# Nanobody design against an NlpC/P60 domain-containing protein

Target, an NlpC/P60 domain-containing protein: MDHYYVVPARMRHDGDRNPPPGALLYWRIPGQRAGHVSIYLGDGLIASNDILAKGRIDIVPADLIEKKWGARYVGWTVPYFPHAVR

Starting nanobody (both chains are numbered sequentially): QVQLVESGGGVVQPGRSLRLSCAASGSTSSISVMGWYRQAPGKQRELVASIFLRNGTINYADSVKGRFTISRDNSKNTMYLQMNSLKPEDTAVYYCYADAEDIDSDGYSEFYDYWGQGTQVTVSS

Here is the predicted structure of the unmutated complex.
Amino acid sequence: MDHYYVVPARMRHDGDRNPPPGALLYWRIPGQRAGHVSIYLGDGLIASNDILAKGRIDIVPADLIEKKWGARYVGWTVPYFPHAVR
Amino acid sequence: QVQLVESGGGVVQPGRSLRLSCAASGSTSSISVMGWYRQAPGKQRELVASIFLRNGTINYADSVKGRFTISRDNSKNTMYLQMNSLKPEDTAVYYCYADAEDIDSDGYSEFYDYWGQGTQVTVSS
């Protein structure tokens, strides 16, 4: 299950590799329905769960997701929280 | 269902060019991304180039930037990879791929991967 495409299209930055710090980055893993999401920290770094050890969050280079899992980058959004501002 | 048919592979000398084609047919309106992977013997499959259909954004692997150009002809549902200045390191099976999406009843995306059968590119003296 991949949450990227449920975000409104105007908020999606398909394929753009220049996200601001704090953005959510999205990947699709070939052969799986589930994707992966991480928080971009700036300077090419992400905070990602399960990348170095299951159940742990680690700071790693953003391209490690692609190298280690063969993931395809999808795009980025700012954090999207429907009804969060109501 | 989407079917992908590649063509254009072959054997060429270093420094020459090839153009790969990928024709998509079937339920193509749901395709969100098209692109090319390659796999050399004994290596992992790597992404070469991709084009995001909604906004036209293109990504290239660093090893091919400036030499390869991905493009698309919407009227024919055909994607191309122009490969210039070929090197022996470019020798691989090249696969066309397409990602398609559908929104399920819960409002979440479901992804479908489609792959061609692959076309061999060999760069050798």
């Amino acid at each position: 299950m991949d949450h990227y495409y449920v975000v409104p299209a105007r908020m999606r930055h398909d394929g753009d590799r220049n996200p601001p710090p704090g953005a959510l980055l999205y990947w699709r893993i070939p052969g799986q329905r589930a994707g992966h999401v991480s928080i971009y920290l700036g300077d090419g770094l992400i905070a990602s769960n399960d990348i170095l050890a299951k159940g742990r969050i680690d700071i790693v280079p953003a391209d490690l997701i692609e190298k280690k899992w063969g993931a395809r980058y999808v795009g980025w959004t700012v954090p999207y929280f429907p009804h969060a501002v109501r | 269902q989407v079917q992908l048919v590649e063509s254009g592979g072959g054997v060429v000398q270093p420094g020459r060019s090839l153009r790969l084609s990928c024709a998509a047919s079937g339920s193509t309106s749901s395709i969100s991304v098209m692109g090319w992977y390659r796999q050399a013997p004994g290596k992992q499959r790597e992404l070469v180039a991709s084009i995001f259909l909604r906004n036209g954004t293109i990504n290239y692997a660093d090893s091919v930037k400036g030499r390869f150009t991905i493009s698309r002809d919407n009227s024919k549902n055909t994607m191309y990879l122009q490969m210039n200045s070929l090197k022996p390191e470019d020798t691989a099976v090249y696969y066309c791929y397409a990602d398609a999406e559908d929104i399920d009843s819960d409002g979440y995306s479901e992804f479908y991967d489609y792959w061609g059968q692959g076309t061999q590119v060999t760069v050798s003296s």

All structures and binding effects here are computed estimates that only experiments could confirm.

## CDR2 and CDR3 around the target's arginines

The first mutant is R54K+Y97R+E101K. In the starting nanobody, CDR2 Arg54 forms a salt bridge with target Asp14 and hydrogen-bonds to the backbone of Ala9 and Arg12, despite sharing Arg12's charge. In CDR3, Tyr97 rests against target Arg72 and Glu101 against Tyr5. Predicted affinity falls sharply, and no reliable complex emerges. Added positive charge plausibly suits this arginine-rich surface poorly, though the mutations cannot be judged separately.

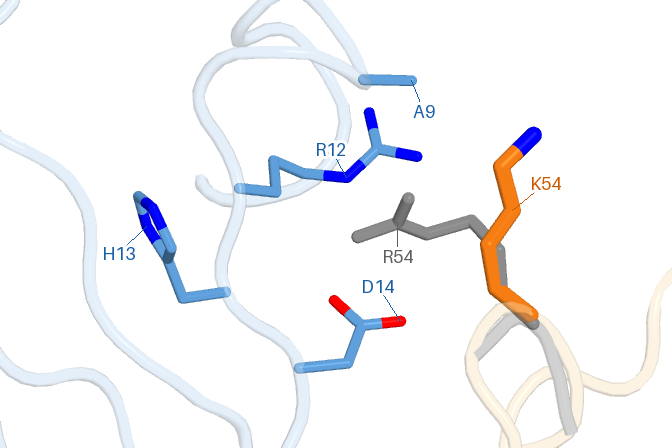
R54K beside target Ala9, Arg12, His13 and Asp14, with the old side chain gray, the new one orange and target residues blue. In every panel, a dashed line is a polar contact in that particular model; a bond that most other predictions lack is treated as absent in the text.

E110D shortens a CDR3 glutamate that only grazes target Arg33. The mutant ranks about level with the starting design, which remains the current lead. Asp110 forms a salt bridge with Arg33 and nanobody Ile103 settles against target Tyr5, without evident benefit.

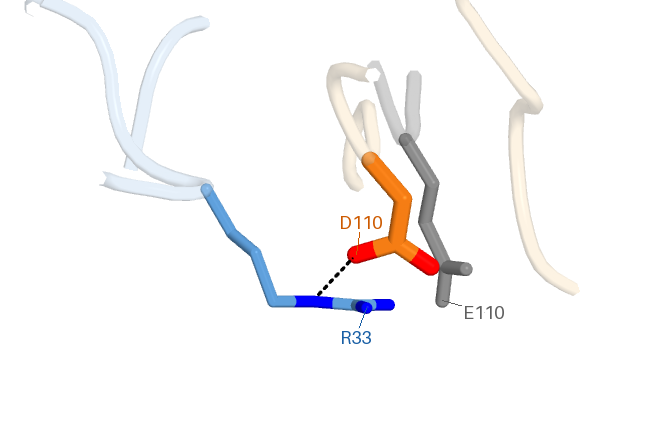
E110D with target Arg33.

## CDR2 and the target loop around Asp14

N59V replaces a CDR2 asparagine that hydrogen-bonds to target Arg17 and the backbone of Gly15. The calculation strongly disfavors it and finds no convincing binding mode. Valine's side chain cannot form hydrogen bonds, which probably leaves this stretch of the target loop without a partner.

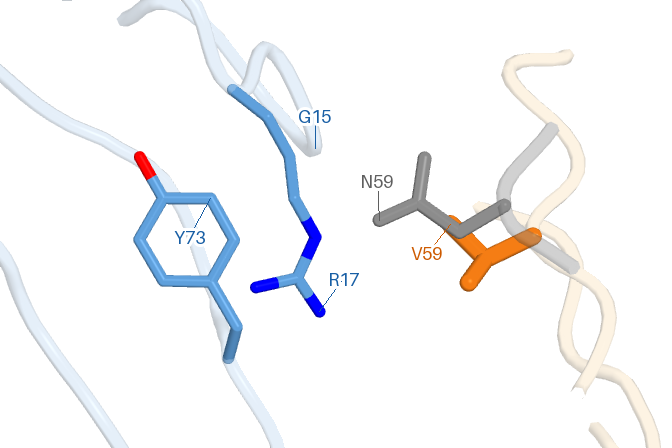
N59V near target Gly15, Arg17 and Tyr73.

R54L+I103T+S109A removes Arg54's links to target Ala9, Arg12 and Asp14. It also changes CDR3 Ile103, which brushes target Tyr5, and Ser109, which sits against it. The mutant ranks far lower, and its placement on the target is uncertain. Leucine cannot reproduce arginine's polar bonds, but the CDR3 mutations may share the responsibility.

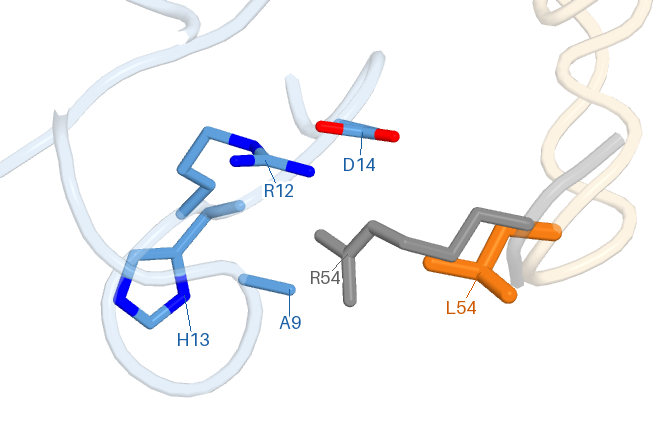
R54L near target Ala9, Arg12, His13 and Asp14.

T57N alters a CDR2 threonine that hydrogen-bonds to the backbone of target Asp14 and lies against Gly15. It is expected to enhance affinity and becomes the current lead.

Asn57 keeps the bond to Asp14, and most changes occur elsewhere. Framework Tyr37 gains contact with target Pro30 and a hydrogen bond to the Gly70 backbone, while CDR3 Asp104 pairs with target Arg33. Nanobody Glu101, Tyr108 and Phe111 lose their packing against target Tyr5, His3 and Arg28, respectively. The benefit may therefore come from a small shift in how the whole nanobody sits.

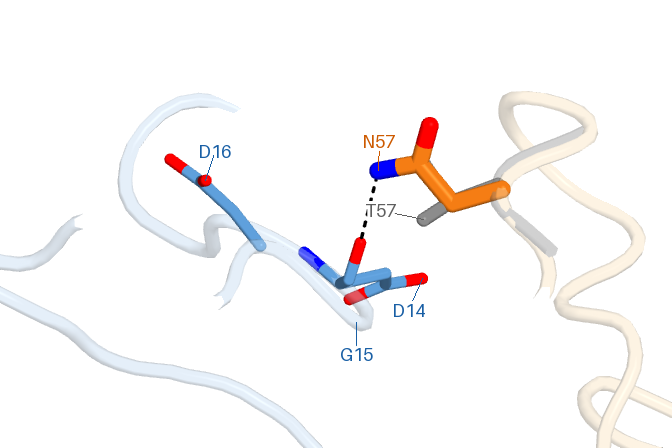
T57N beside target Asp14, Gly15 and Asp16.

## CDR3 near target Tyr5, Arg28 and Arg33

F111V shrinks a CDR3 residue whose ring lies against target Tyr5 and whose backbone hydrogen-bonds to Arg28. Predicted affinity rises, so the current lead now carries T57N+F111V. Val111 keeps both interactions and also nestles against Arg28. A compact hydrophobic side chain seems to fit between these target residues more easily than a phenyl ring.

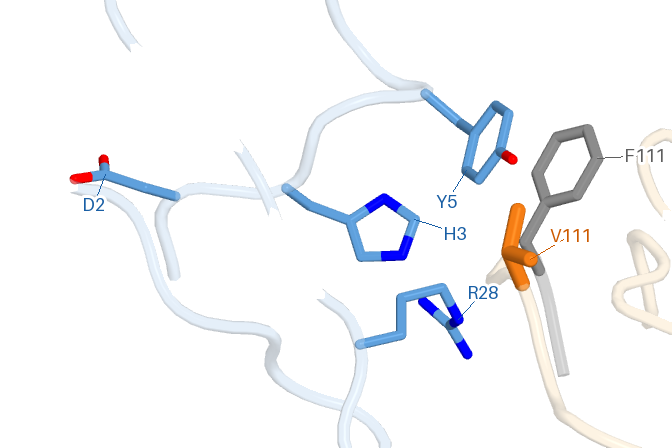
F111V among target Asp2, His3, Tyr5 and Arg28.

Y108G strips the side chain from a CDR3 tyrosine that has no lasting hold on the target in the current lead. The ranking is essentially unchanged, and the mutation is not kept. Glycine makes no stable contact either, so the ring appears dispensable in this setting.

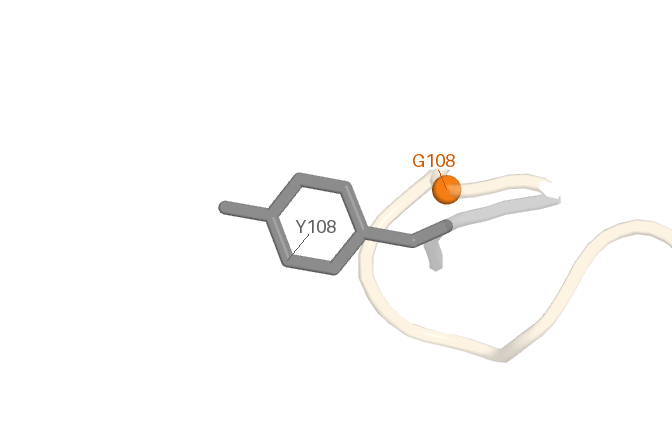
Y108G, with no target residue near enough to be drawn.

D104L+E110D+Y112T changes three CDR3 residues: Asp104 is paired with target Arg33, Glu110 grazes it, and Tyr112 lightly touches Arg28 and Arg33. The calculation shows no clear preference, and the current lead stays.

Leu104 and Thr112 do not engage the target, while Asp110 takes over the salt bridge to Arg33. Nanobody Glu101 gains target Tyr5 and Arg12 as partners, and Tyr108 meets Val6. However, nanobody Ser32 lets go of Tyr5, and Val111 loses its backbone bond to Arg28. These gains and losses may roughly cancel.

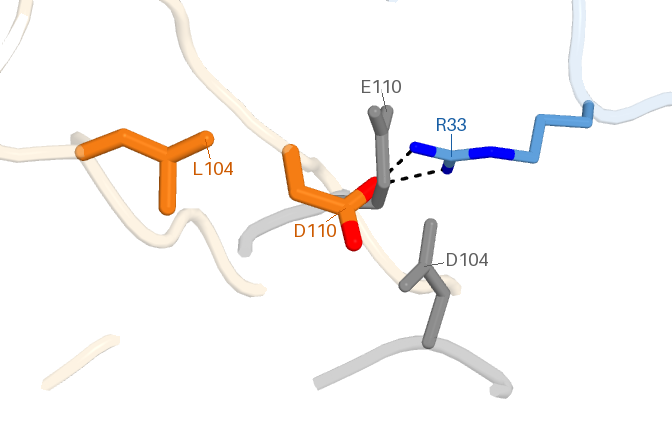
E110D and D104L with target Arg33.

G104 is the next variant at that position: D104G alone removes the carboxylate paired with target Arg33. Predicted affinity holds steady, and the current lead is retained. Gly104 has no persistent target contact, which suggests that the salt bridge contributes little. Exposed ion pairs often gain little over being solvated separately.

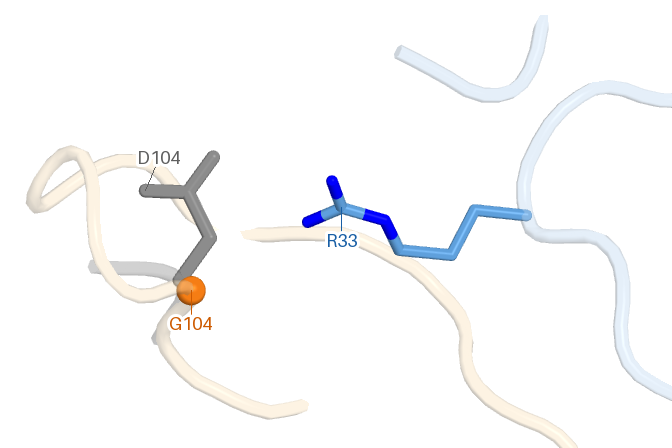
D104G with target Arg33.

## The acidic contact with target Arg28 and Arg72

D99N neutralizes a CDR3 aspartate that lies against target Arg28 and forms salt bridges with both it and Arg72. The mutation is expected to reduce affinity greatly. Asn99 manages only a hydrogen bond to Arg72. Nanobody Tyr37 also loses its hold on target Gly70 and Arg72, and Asn59 no longer rests against Arg17. New contacts from nanobody Tyr97, Glu101 and Tyr108 do not compensate. Because asparagine is nearly the same size as aspartate, the negative charge is probably what matters.

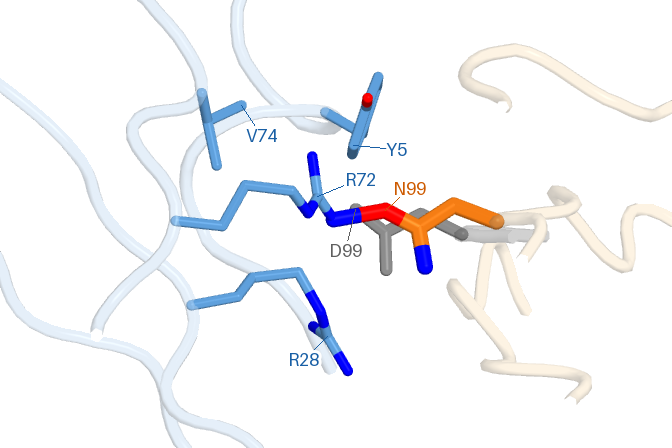
D99N among target Tyr5, Arg28, Arg72 and Val74.

## The CDR2 strand and the CDR3 tip

N59T puts a shorter polar residue in place of the asparagine that bonds to target Gly15 and Arg17 and lies along the latter. This mutant ranks far below the current lead. Thr59 only skims Arg17, and nanobody Asp113 loses its salt bridge with target Arg72. Together with N59V, this suggests that the site needs the reach and hydrogen-bonding pattern of an amide, which neither β-branched residue supplies.

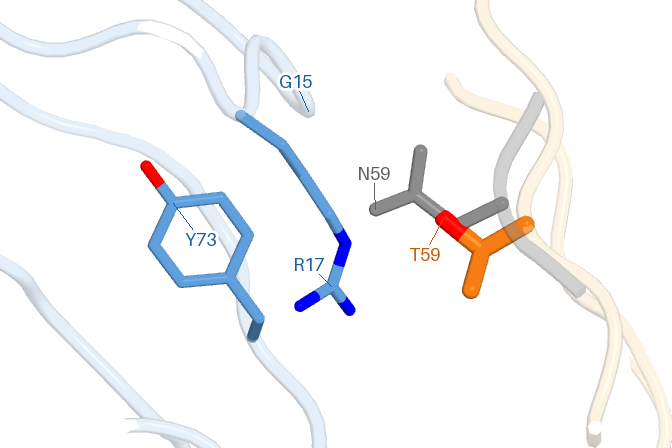
N59T near target Gly15, Arg17 and Tyr73.

I58T+D104L+E110D changes CDR2 Ile58, which makes no regular target contact, along with Asp104, paired with target Arg33, and Glu110, just within its reach. Predicted affinity falls. Thr58 and Leu104 stay clear of the target, and Asp110 again bridges to Arg33. The two CDR3 mutations were tolerated alongside Y112T, so suspicion falls on I58T, although it is not tested alone. The contacts do not explain the drop.

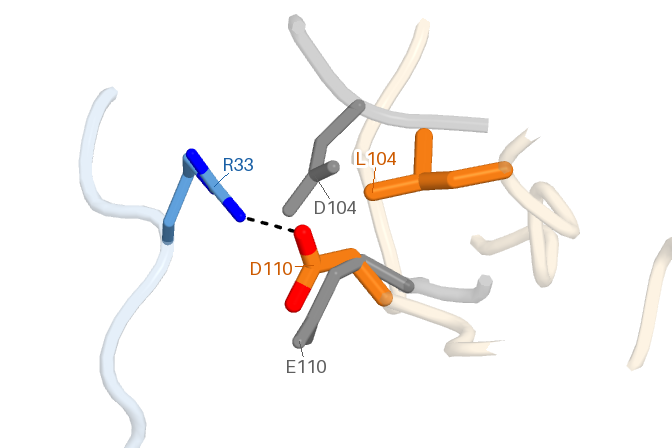
E110D and D104L with target Arg33, in the mutant that includes I58T.

D104L by itself swaps the aspartate paired with target Arg33 for a hydrophobic residue. It ranks alongside the current lead and is not adopted. Leu104 finds no lasting partner. As with glycine, giving up this salt bridge seems to cost little.

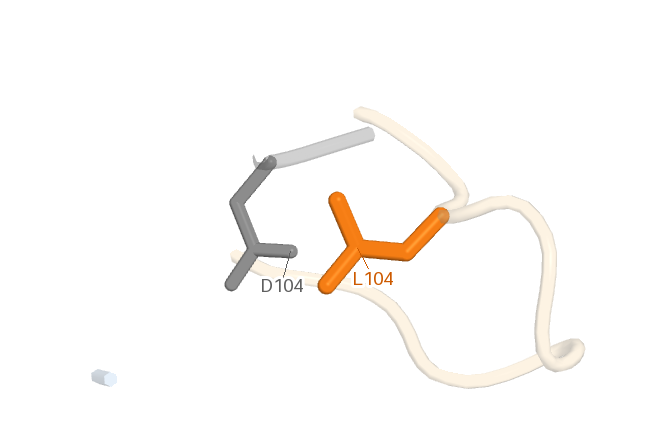
D104L, with the old nanobody laid onto the new pose and no target residue near enough to be drawn.

## CDR2 packing and the target's N-terminal region

F52T removes a CDR2 aromatic ring that lies against target Asp14, Gly15 and Val74. The mutant is heavily disfavored by the calculation, which cannot place it with confidence. Threonine is probably too small to cover this patch, where the lack of a side chain on Gly15 lets a flat ring approach the backbone.

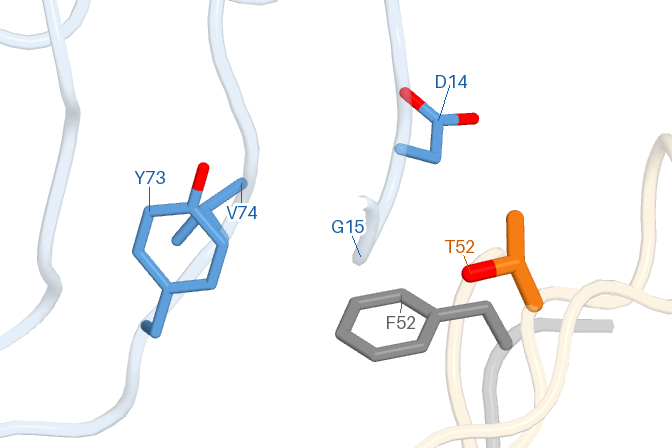
F52T near target Asp14, Gly15, Tyr73 and Val74.

S30G+D102Y+E110D changes CDR1 Ser30 and CDR3 Asp102, neither in sustained contact with the target, and Glu110 at the fringe of target Arg33. The mutant ranks higher and becomes the current lead, with all three mutations carried forward.

Gly30 remains off the target, and Tyr102 brushes Arg33. Asp110 now lies against target Met1 and hydrogen-bonds to the backbone of Asp2, which nanobody Val111 also touches. Nanobody Glu101 gains contact with target Tyr5 and a salt bridge to Arg12, while Ser32 releases Tyr5 and Arg54 loses its bond to Ala9. A closer fit of CDR3 to the target's N-terminus may explain the gain. No single mutation can be credited, and E110D alone made no difference in the starting design.

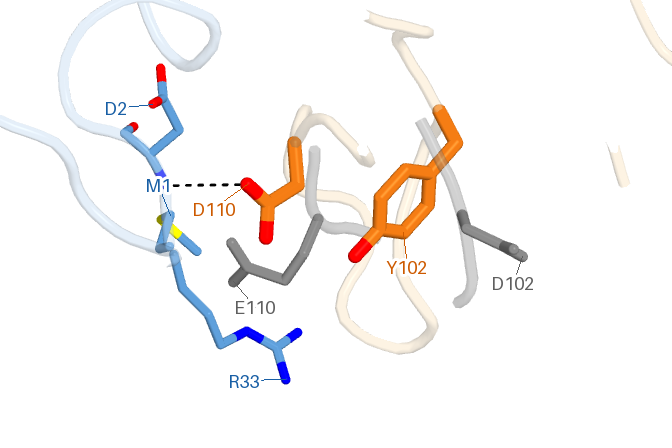
E110D and D102Y with target Met1, Asp2 and Arg33.

F52N exchanges the ring covering target Asp14, Gly15 and Val74 for a small amide. Predicted affinity drops steeply, with no dependable model of the complex, and the current lead stands. Like threonine, asparagine lacks the broad nonpolar face that this patch appears to need.

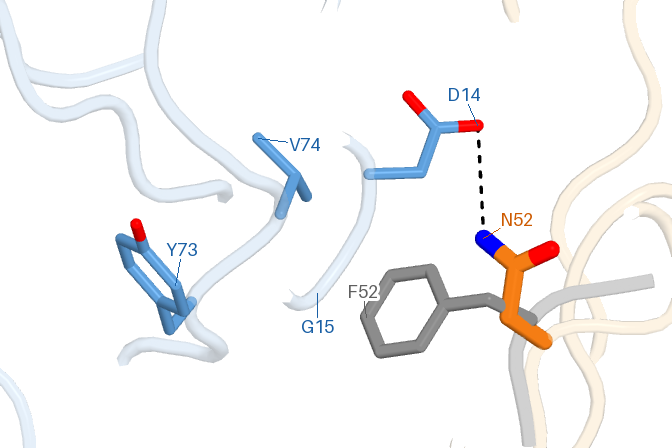
F52N near target Asp14, Gly15, Tyr73 and Val74.

## What this target wants from a binder

The best design overall carries S30G+T57N+D102Y+E110D+F111V. It ranks far above the starting nanobody, and its interface is predicted with confidence.

Final sequence: QVQLVESGGGVVQPGRSLRLSCAASGSTSGISVMGWYRQAPGKQRELVASIFLRNGNINYADSVKGRFTISRDNSKNTMYLQMNSLKPEDTAVYYCYADAEYIDSDGYSDVYDYWGQGTQVTVSS

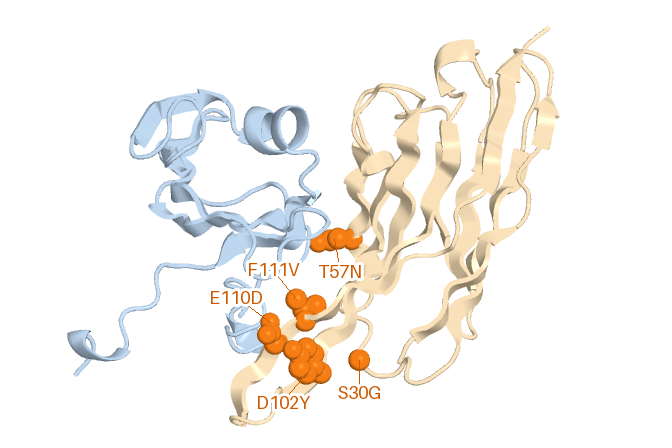
The final complex, with the target pale blue, the nanobody pale orange and side chains that differ from the start as orange spheres.

Along the target loop from Asp14 to Arg17, the predictions favor a CDR2 that combines a flat hydrophobic surface with amide side chains. Nanobody Phe52 covers target Asp14, Gly15 and Val74. Asn55 and Asn57 bond to the Asp14 backbone, and Asn59 to Gly15 and Arg17.

Opposite target Arg28 and Arg72, they favor negative charge at nanobody position 99. Asp113 pairs with the same arginines, and Tyr37, Leu47 and Tyr97 flank Arg72, although these residues are not individually tested. At position 111, between target Tyr5 and Arg28, compact valine is preferred to phenylalanine. Nanobody position 104 tolerates glycine or leucine, position 108 tolerates glycine, and a salt bridge to target Arg33 offers little on its own.

The calculations argue against small polar residues at nanobody position 52, valine or threonine at 59, and neutralizing Asp99. On the weaker evidence of combined mutants, they also favor keeping Arg54 and Ile58 and avoiding extra positive charge in CDR3.